# Substitutions in a minibinder against a DUF4364 family protein

The target is a DUF4364 family protein from a Candidatus Bathyarchaeota archaeon.

Target sequence: MIEDISRHGVTILLFLLTQEKVIVSDARRLNIGYSTFYRSLIPLIKMGLIEEEAEGARKAFKLTELGRQVALKLKEIDDMLKTTVKQEV

Starting sequence of the 66-residue minibinder: EPSYNVDEVAHRTWRLLQLPDGLRRFRRLRREVRRSRNLSPSTRAELEEVFRDFDAEIARRARARQ

Here is the predicted structure of the unmutated complex.
């Protein structure tokens, strides 16, 4: 279950903690390819962590309530790892 | 007429590839975009990157079916 979330899926979830929604153009800034962006979303949708915005022409994705809780936990883990793996400048 | 936005084309391509005849529909969309005369060179280059990326995805799916 958790192992179905790709590394790019984690990046998207963390991005959504600071942004209301994500579109594929945003993912490019995160160095995520177009097809990889959508492929990474599949497990997130299946798990109920994100949902598609109901707006017509622009298709955006946002965190669900469960998705926000999971993303916050991932943020905590990410912060812990950055603290223990930090390299000197 | 049709204007082509990079985000819109990428999303349409993803949706098309979910359909049973999605590959045929994608190839038609790509042909229409490539024949369009209403695209800036920078937009055209970005769209070609979209098409290349999805071509790689299609190949990946075909290999996964083995």
């Amino acid at each position: 279950m958790i192992e179905d979330i790709s590394r790019h899926g984690v990046t998207i979830l963390l991005f959504l903690l600071t942004q209301e929604k994500v579109i594929v153009s945003d993912a490019r800034r995160l160095n995520i390819g177009y097809s990889t962006f959508y492929r990474s979303l599949i497990p997130l949708i299946k798990m109920g962590l994100i949902e598609e915005e109901a707006e017509g022409a622009r298709k955006a994705f946002k965190l669900t309530e469960l998705g926000r809780q999971v993303a916050l936990k991932l943020k905590e883990i990410d912060d812990m790892l950055k603290t223990t793996v930090k390299q000197e400048v | 007429e049709p204007s082509y936005n990079v985000d819109e084309v990428a999303h349409r391509t993803w949706r098309l590839l979910q359909l049973p005849d999605g590959l045929r529909r994608f190839r038609r969309l790509r042909r229409e975009v490539r024949r369009s005369r209403n695209l800036s060179p920078s937009t055209r280059a970005e769209l070609e990157e979209v098409f290349r990326d999805f071509d790689a995805e299609i190949a990946r799916r075909a290999r996964a079916r083995q």

All structures and binding effects described here come from computation, not from measurement.

## Variant 1: V50->F

With V50->F, the binder likely ranks far below the starting design. V50, in binder helix 3, rests against the ring of target Y34, whereas the phenylalanine variant cannot be placed on the target with confidence. Both side chains are hydrophobic, so the probable difficulty is size: a space that suits valine may have no room for an aromatic ring. V50 stays.

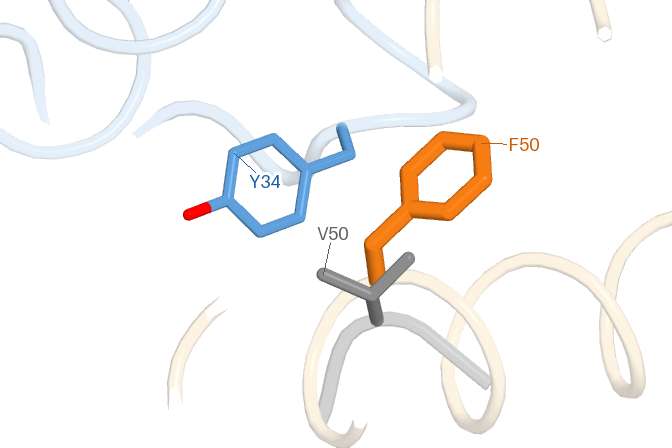
Binder substitution V50->F beside target Y34, with the old side chain in gray, the new one in orange and the target residue in blue. The close-ups each come from a single predicted structure, whose polar contacts are dashed; only those that persist from model to model count as bonds in the text.

## Variant 2: V50->I

The V50->I variant is predicted to lose affinity relative to the starting design. Isoleucine still lies against target Y34, and binder A10 gains a contact with target V24, so no lost contact accounts for the decline. Together with the larger loss for phenylalanine, the result suggests a tight fit in which even an extra methylene group has a cost. Valine is retained.

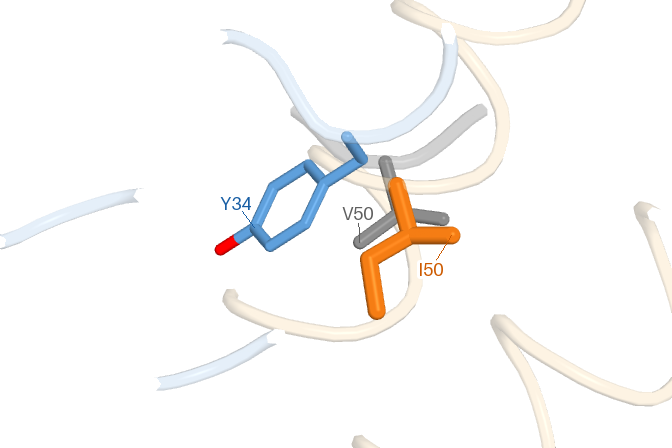
Binder substitution V50->I beside target Y34.

## Variant 3: V6->I

With V6->I, predicted binding comes out about equal to that of the starting design. This position in binder helix 1 also meets target Y34, and isoleucine preserves the contact. Elsewhere, binder A10 reaches target V24, while binder F54 loses touch with target Y38. Position 6 appears to have more room than position 50, but the substitution brings no advantage and is not kept.

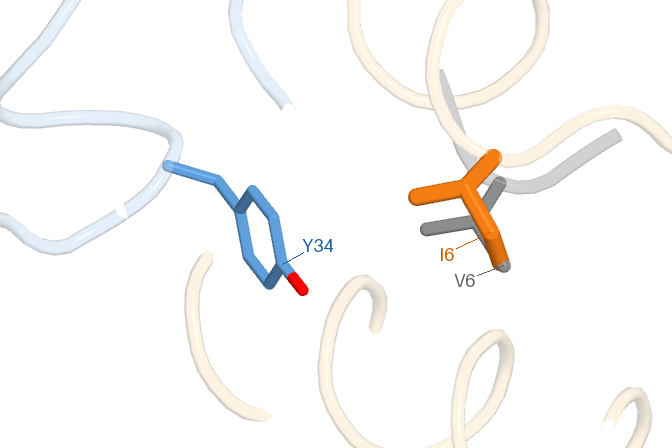
Binder substitution V6->I beside target Y34.

## Variant 4: E57->L

With E57->L, the design is expected to rank far below the start as a binder. E57, in binder helix 3, sits against target S35 and forms a salt bridge with target R39. Leucine offers a nonpolar surface but no charge to pair with arginine, and no reliable bound arrangement emerges. The loss of the carboxylate is a plausible cause, and E57 stays.

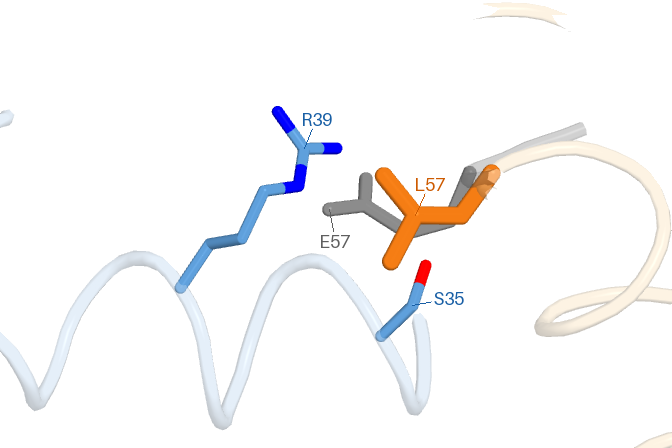
Binder substitution E57->L with target S35 and R39.

## Variant 5: E57->R

The E57->R variant loses predicted affinity against the starting design. The substitution replaces the acidic partner of target R39 with a positive charge, and the placement of the binder becomes uncertain. This fits a preference for an acid here, although the contacts do not explain why reversing the charge costs less than introducing leucine. The variant is set aside.

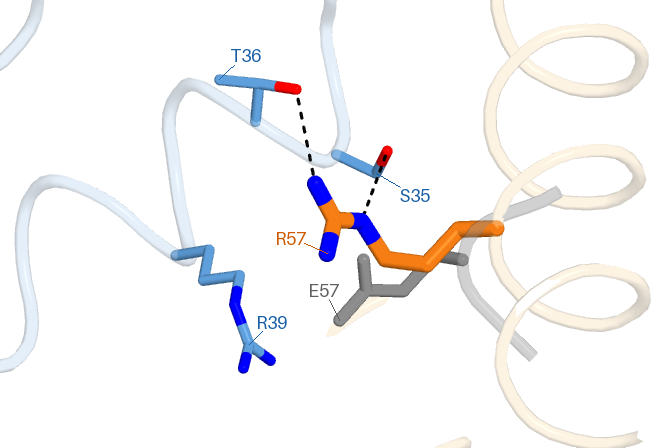
Binder substitution E57->R with target S35, T36 and R39.

## Variant 6: S3->A

With S3->A, computed binding is about the same as for the starting design. S3 lies in a loop near the binder's N-terminus, and neither serine nor alanine makes a lasting contact with the target. The hydroxyl group seems to contribute little to the interface, and the substitution is not carried forward.

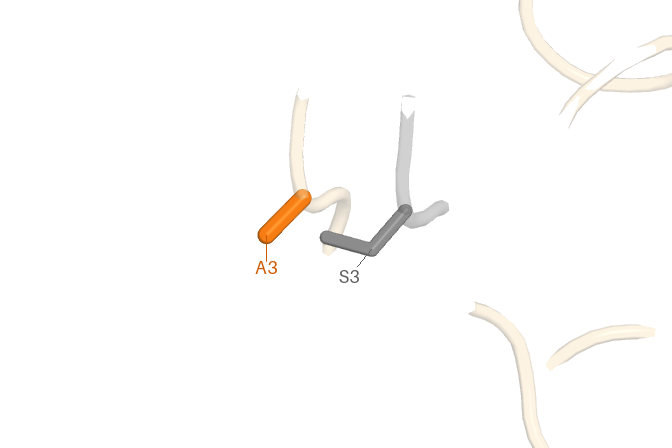
Binder substitution S3->A, with no target residue near enough to be drawn.

## Variant 7: R25->K

With R25->K, the binder likely ranks alongside the starting design. Position 25, in binder helix 2, does not steadily engage the target with either side chain, and the exchange conserves the positive charge. Binder D7 picks up a contact with target R58, without evident benefit. R25 is retained.

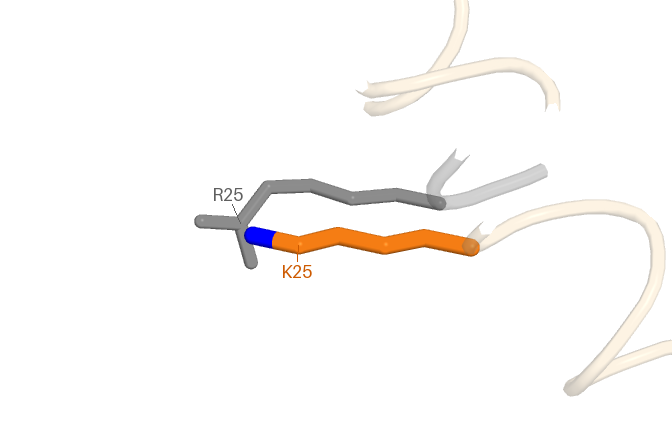
Binder substitution R25->K, with no target residue close enough to appear.

## Variant 8: H11->Q

The H11->Q variant is predicted to keep the affinity of the starting design. H11, in binder helix 1, lies against target Y38 and K59, and its backbone forms a hydrogen bond to Y38. Glutamine preserves that bond and the K59 contact, but neither it nor binder F54 now packs against Y38. A flexible amide appears to be an adequate replacement for the histidine ring, though no improvement in this sequence, and the starting design remains the best so far.

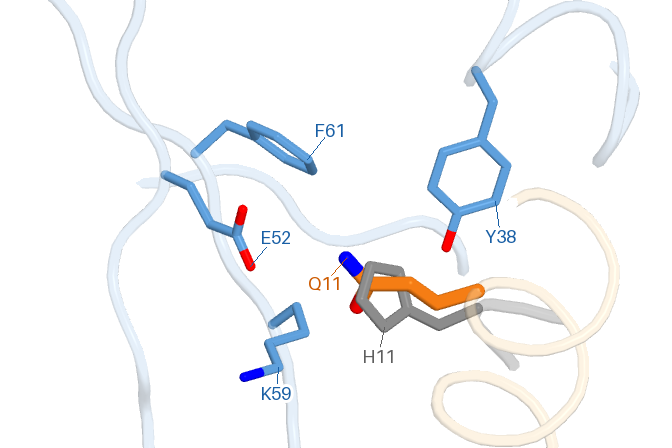
Binder substitution H11->Q with target Y38, E52, K59 and F61.

## Variant 9: D7->H

With D7->H, modelled binding comes out far weaker than for the starting design. D7, in binder helix 1, rests on target V24 and hydrogen bonds to both the backbone and the side chain of target S25. A compact carboxylate is well suited to accepting such bonds. The bulkier histidine ring probably cannot reproduce their geometry, and the variant yields no dependable model of the complex. D7 stays.

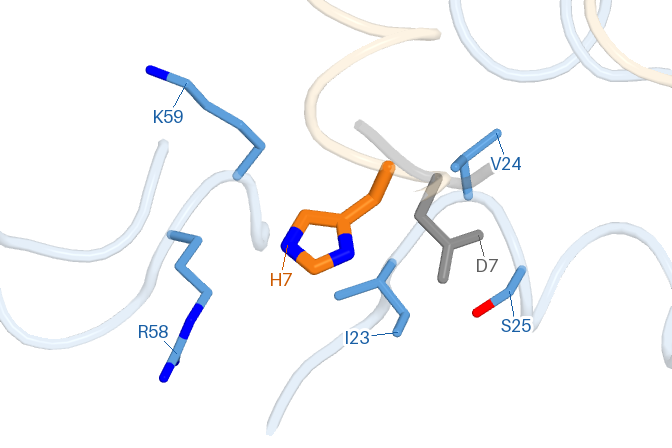
Binder substitution D7->H with target I23, V24, S25, R58 and K59.

## Variant 10: E57->Q

With E57->Q, the binder likely falls far below the starting design. Glutamine has nearly the shape of the glutamate that meets target S35 and R39, but it cannot form the salt bridge, and the binder again has no well-defined position on the target. Since leucine, arginine and this close neutral analogue all fare worse, the negative charge is probably what matters at position 57. Glutamate is retained.

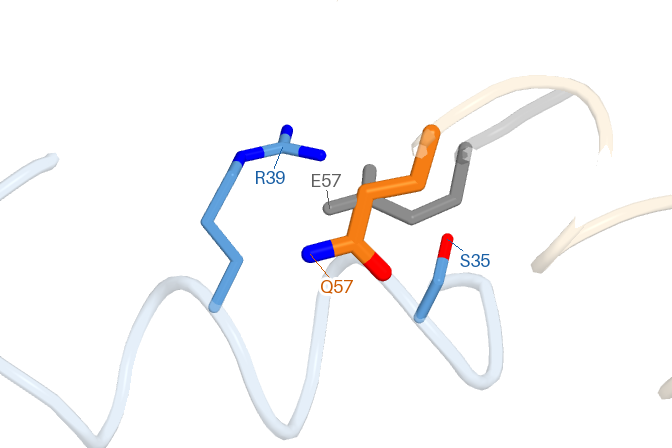
Binder substitution E57->Q with target S35 and R39.

## Variant 11: E46->Q

The E46->Q variant keeps about the same computed affinity as the starting design. E46, in binder helix 3, forms a salt bridge with target R28, whereas glutamine gives this up and only grazes target Y34. The exchange that is so costly at position 57 is thus tolerated here, perhaps because binder E49 also pairs with R28. The substitution is not adopted.

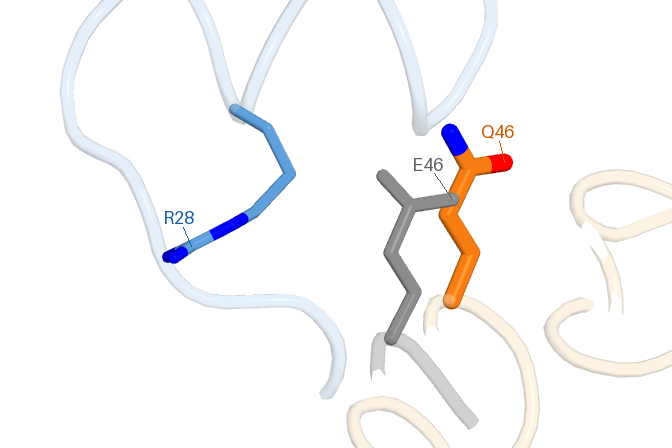
Binder substitution E46->Q beside target R28.

## Variant 12: R15->Y

With R15->Y, predicted binding is roughly level with that of the starting design. R15, in binder helix 1, has no persistent partner on the target. Tyrosine brushes target E52 and F61, and binder A10 gains a contact with target V24. The ring presumably buries too little surface to matter, and the variant is not carried forward.

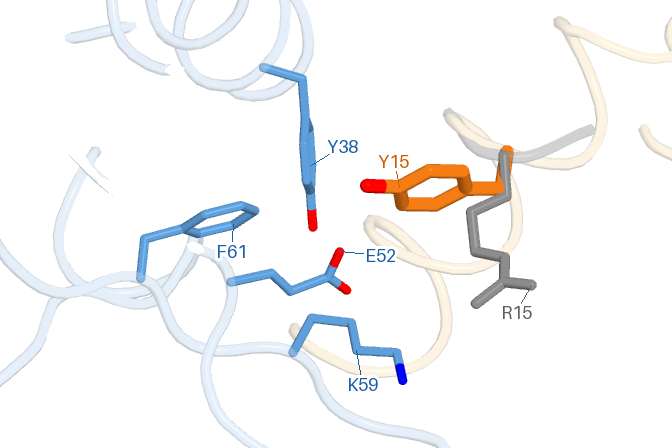
Binder substitution R15->Y with target Y38, E52, K59 and F61.

## Variant 13: D53->L

With D53->L, the design likely ranks far below the start as a binder. D53, in binder helix 3, lies against target Y34 and hydrogen bonds to the backbone and side chain of target S35, near the beginning of a target helix. Aspartate suits such sites, where backbone NH groups are often exposed. A leucine side chain cannot accept hydrogen bonds, which may explain why no convincing bound structure is obtained. D53 stays.

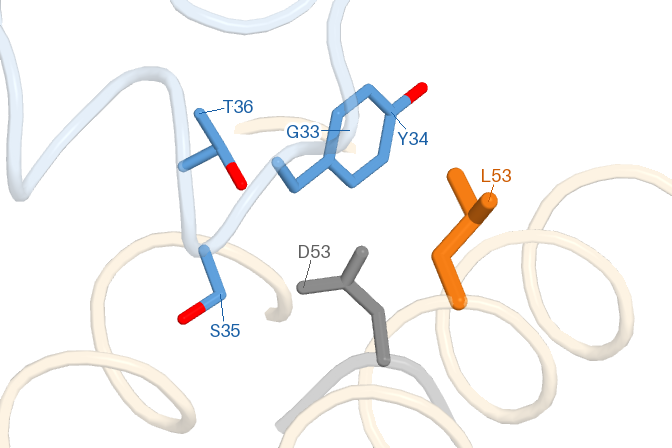
Binder substitution D53->L with target G33, Y34, S35 and T36.

## Variant 14: R15->E

The R15->E variant is predicted to gain affinity over the starting design. Neither side chain holds a steady contact with the target, so direct contacts do not explain the gain. Binder A10 now meets target V24, but it also does so in variants that bring no benefit.

One possible reason is longer-range attraction between the new acid and nearby target K59. This would fit the neutral result for tyrosine, which removes the positive charge without supplying a negative one. R15->E is carried forward, giving a new best design so far.

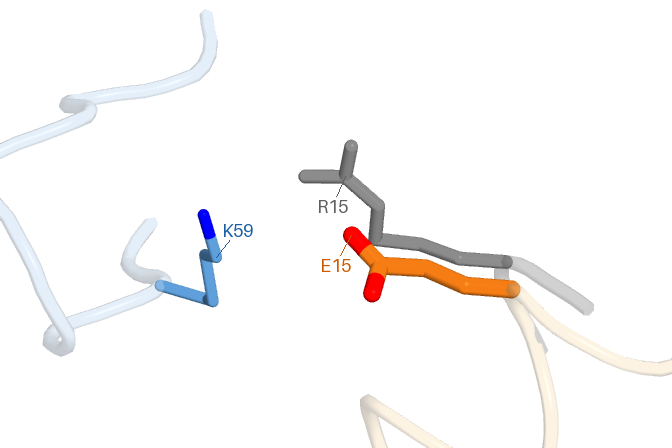
Binder substitution R15->E beside target K59.

## Variant 15: H11->Q

With H11->Q, now made in the presence of E15, computed binding comes out stronger than for the best design so far. Histidine contacts target Y38 and K59, whereas glutamine lies along target R58 and K59 and hydrogen bonds to the backbone of K59, in a target strand. Binder E15 also gains a salt bridge with K59. In exchange, binder D7 loses its bond to the backbone of target S25, and binder A10 parts from target V24.

The same substitution is neutral when binder position 15 is arginine, so its benefit depends on that neighbor, one helical turn away. Glutamine and glutamate may cooperate, with one holding the backbone of K59 and the other its charged tip. Both are carried forward.

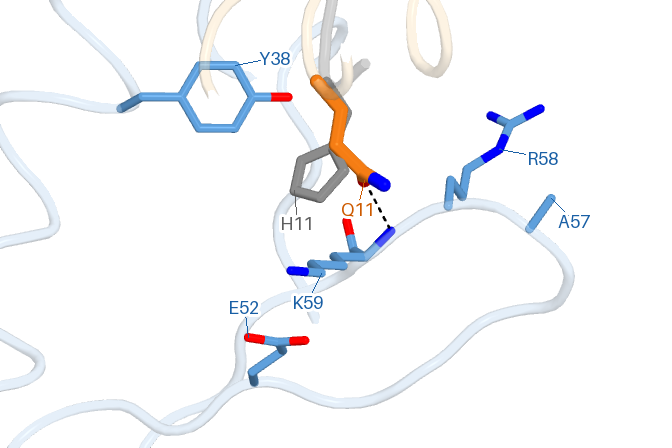
Binder substitution H11->Q with target Y38, E52, A57, R58 and K59.

## Variant 16: V6->I

With V6->I, the binder likely ranks alongside the best design so far. In this background, both valine and isoleucine make only glancing contact with target Y34. Binder D7 regains its bond to the backbone of target S25, and binder A10 and D53 meet target V24 and G33, respectively, while binder W14 loses contact with target I42. These shifts bring no net predicted advantage, and V6 stays.

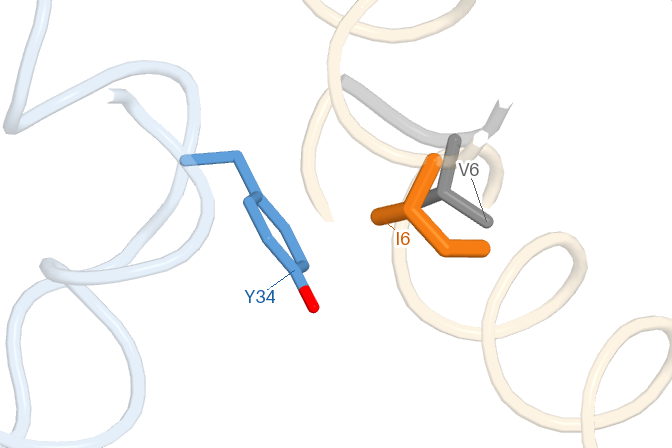
Binder substitution V6->I with target Y34.

## Variant 17: F54->K

The F54->K variant loses modelled affinity relative to the best design so far. F54, in binder helix 3, packs against target Y34 and S35, and lysine replaces this packing with a hydrogen bond to S35. Binder A10, Q11 and W14 gain contacts with target V24, Y38 and S35, respectively. However, W14 separates from target I42, and the salt bridge between binder E49 and target R28 is lost.

The new contacts apparently do not make up for the aromatic ring, and an added positive charge may also be unwelcome on a target face rich in arginine. F54 is retained.

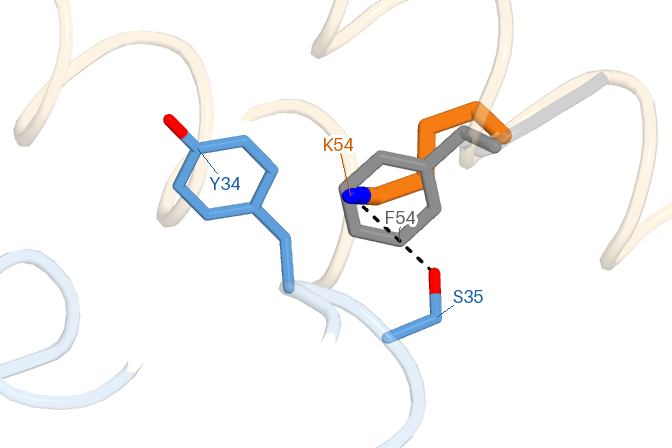
Binder substitution F54->K with target Y34 and S35.

## Variant 18: E8->N

With E8->N, predicted binding comes out stronger than for the best design so far. E8, in binder helix 1, only skims target A57 and R58, and asparagine has no stable target contact. The gains lie at neighboring positions: binder V6 meets target S25, binder D7 recovers its hydrogen bond to the S25 backbone, and binder A10 rests on target V24.

The shorter, neutral side chain may let this part of the helix settle more favorably. That reading is tentative, because the same D7 and A10 contacts appear in variant 16 without a net benefit. E8->N is carried forward.

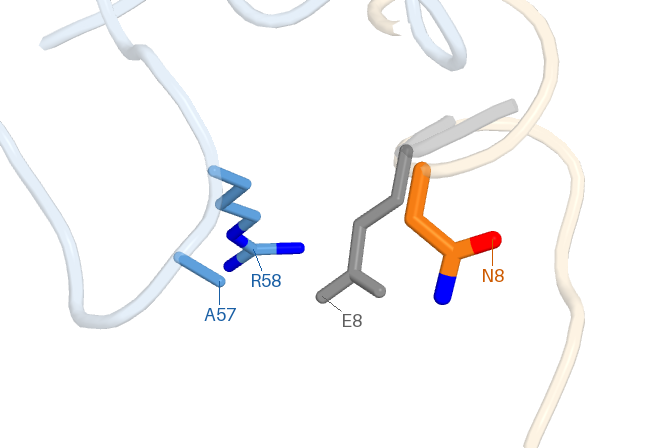
Binder substitution E8->N with target A57 and R58.

## Variant 19: V6->I

With V6->I added to the design carrying N8, Q11 and E15, the binder is expected to rank level with the best design so far. Valine and isoleucine both lie against target S25 and Y34, and no contacts change elsewhere. As in the earlier backgrounds, the extra methylene group seems to be accommodated without adding anything useful. V6 stays.

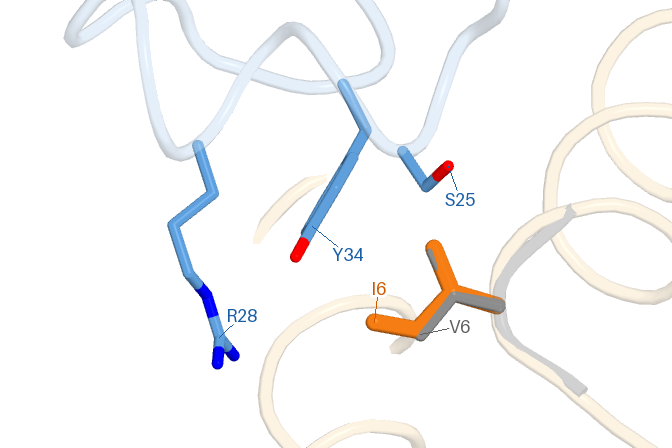
Binder substitution V6->I with target S25 and Y34.

## The final design and what the target favors

The best design overall is variant 18, which combines E8->N, H11->Q and R15->E. It is predicted to bind far better than the starting design, and its interface is modelled with confidence.

Final sequence: EPSYNVDNVAQRTWELLQLPDGLRRFRRLRREVRRSRNLSPSTRAELEEVFRDFDAEIARRARARQ

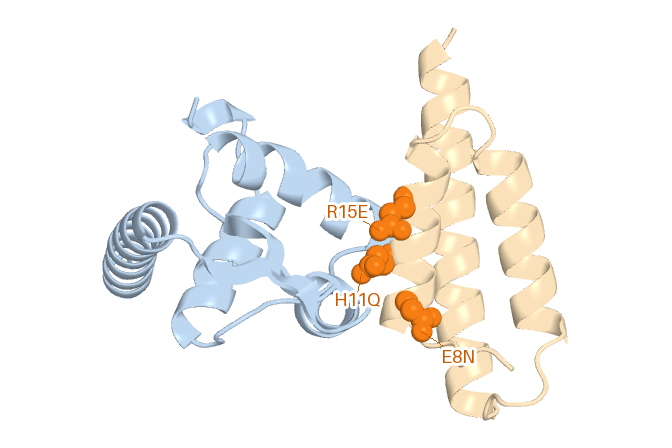
The whole final complex, with the target in pale blue, the binder in pale orange and the side chains changed by E8->N, H11->Q and R15->E as orange spheres.

The predictions favor a binder that presents well-placed acidic side chains from helices 1 and 3. Binder D7 hydrogen bonds to target S25 and, in the final design, pairs with target R58. Binder D53 bonds to the backbone of target Y34 and S35 and to the S35 side chain, while binder E57 forms a salt bridge with target R39. Every replacement tried at these positions weakens predicted binding, most of them severely. The salt bridge between binder E46 and target R28 appears more dispensable, at least in the starting design.

Around target Y34, the predictions favor nonpolar side chains of matched size: valine over larger residues at binder position 50, phenylalanine over lysine at 54, and either valine or isoleucine at 6. Binder A10 against target V24 and binder W14 against target Y38 and R39 extend the packing, and binder R60 lies against R39 despite their like charges. These last three positions are not varied, so their preferences remain untested.

The predicted gains all come from binder helix 1, near target residues 57 to 59. Glutamate is favored at binder position 15, glutamine at 11 once that glutamate is present, and asparagine over glutamate at 8, which suggests that the placement of negative charge matters more than its total. The changes that the predictions disfavor are removing the carboxylates at binder positions 7, 53 and 57, adding bulk at 50, and exchanging the aromatic ring at 54 for lysine.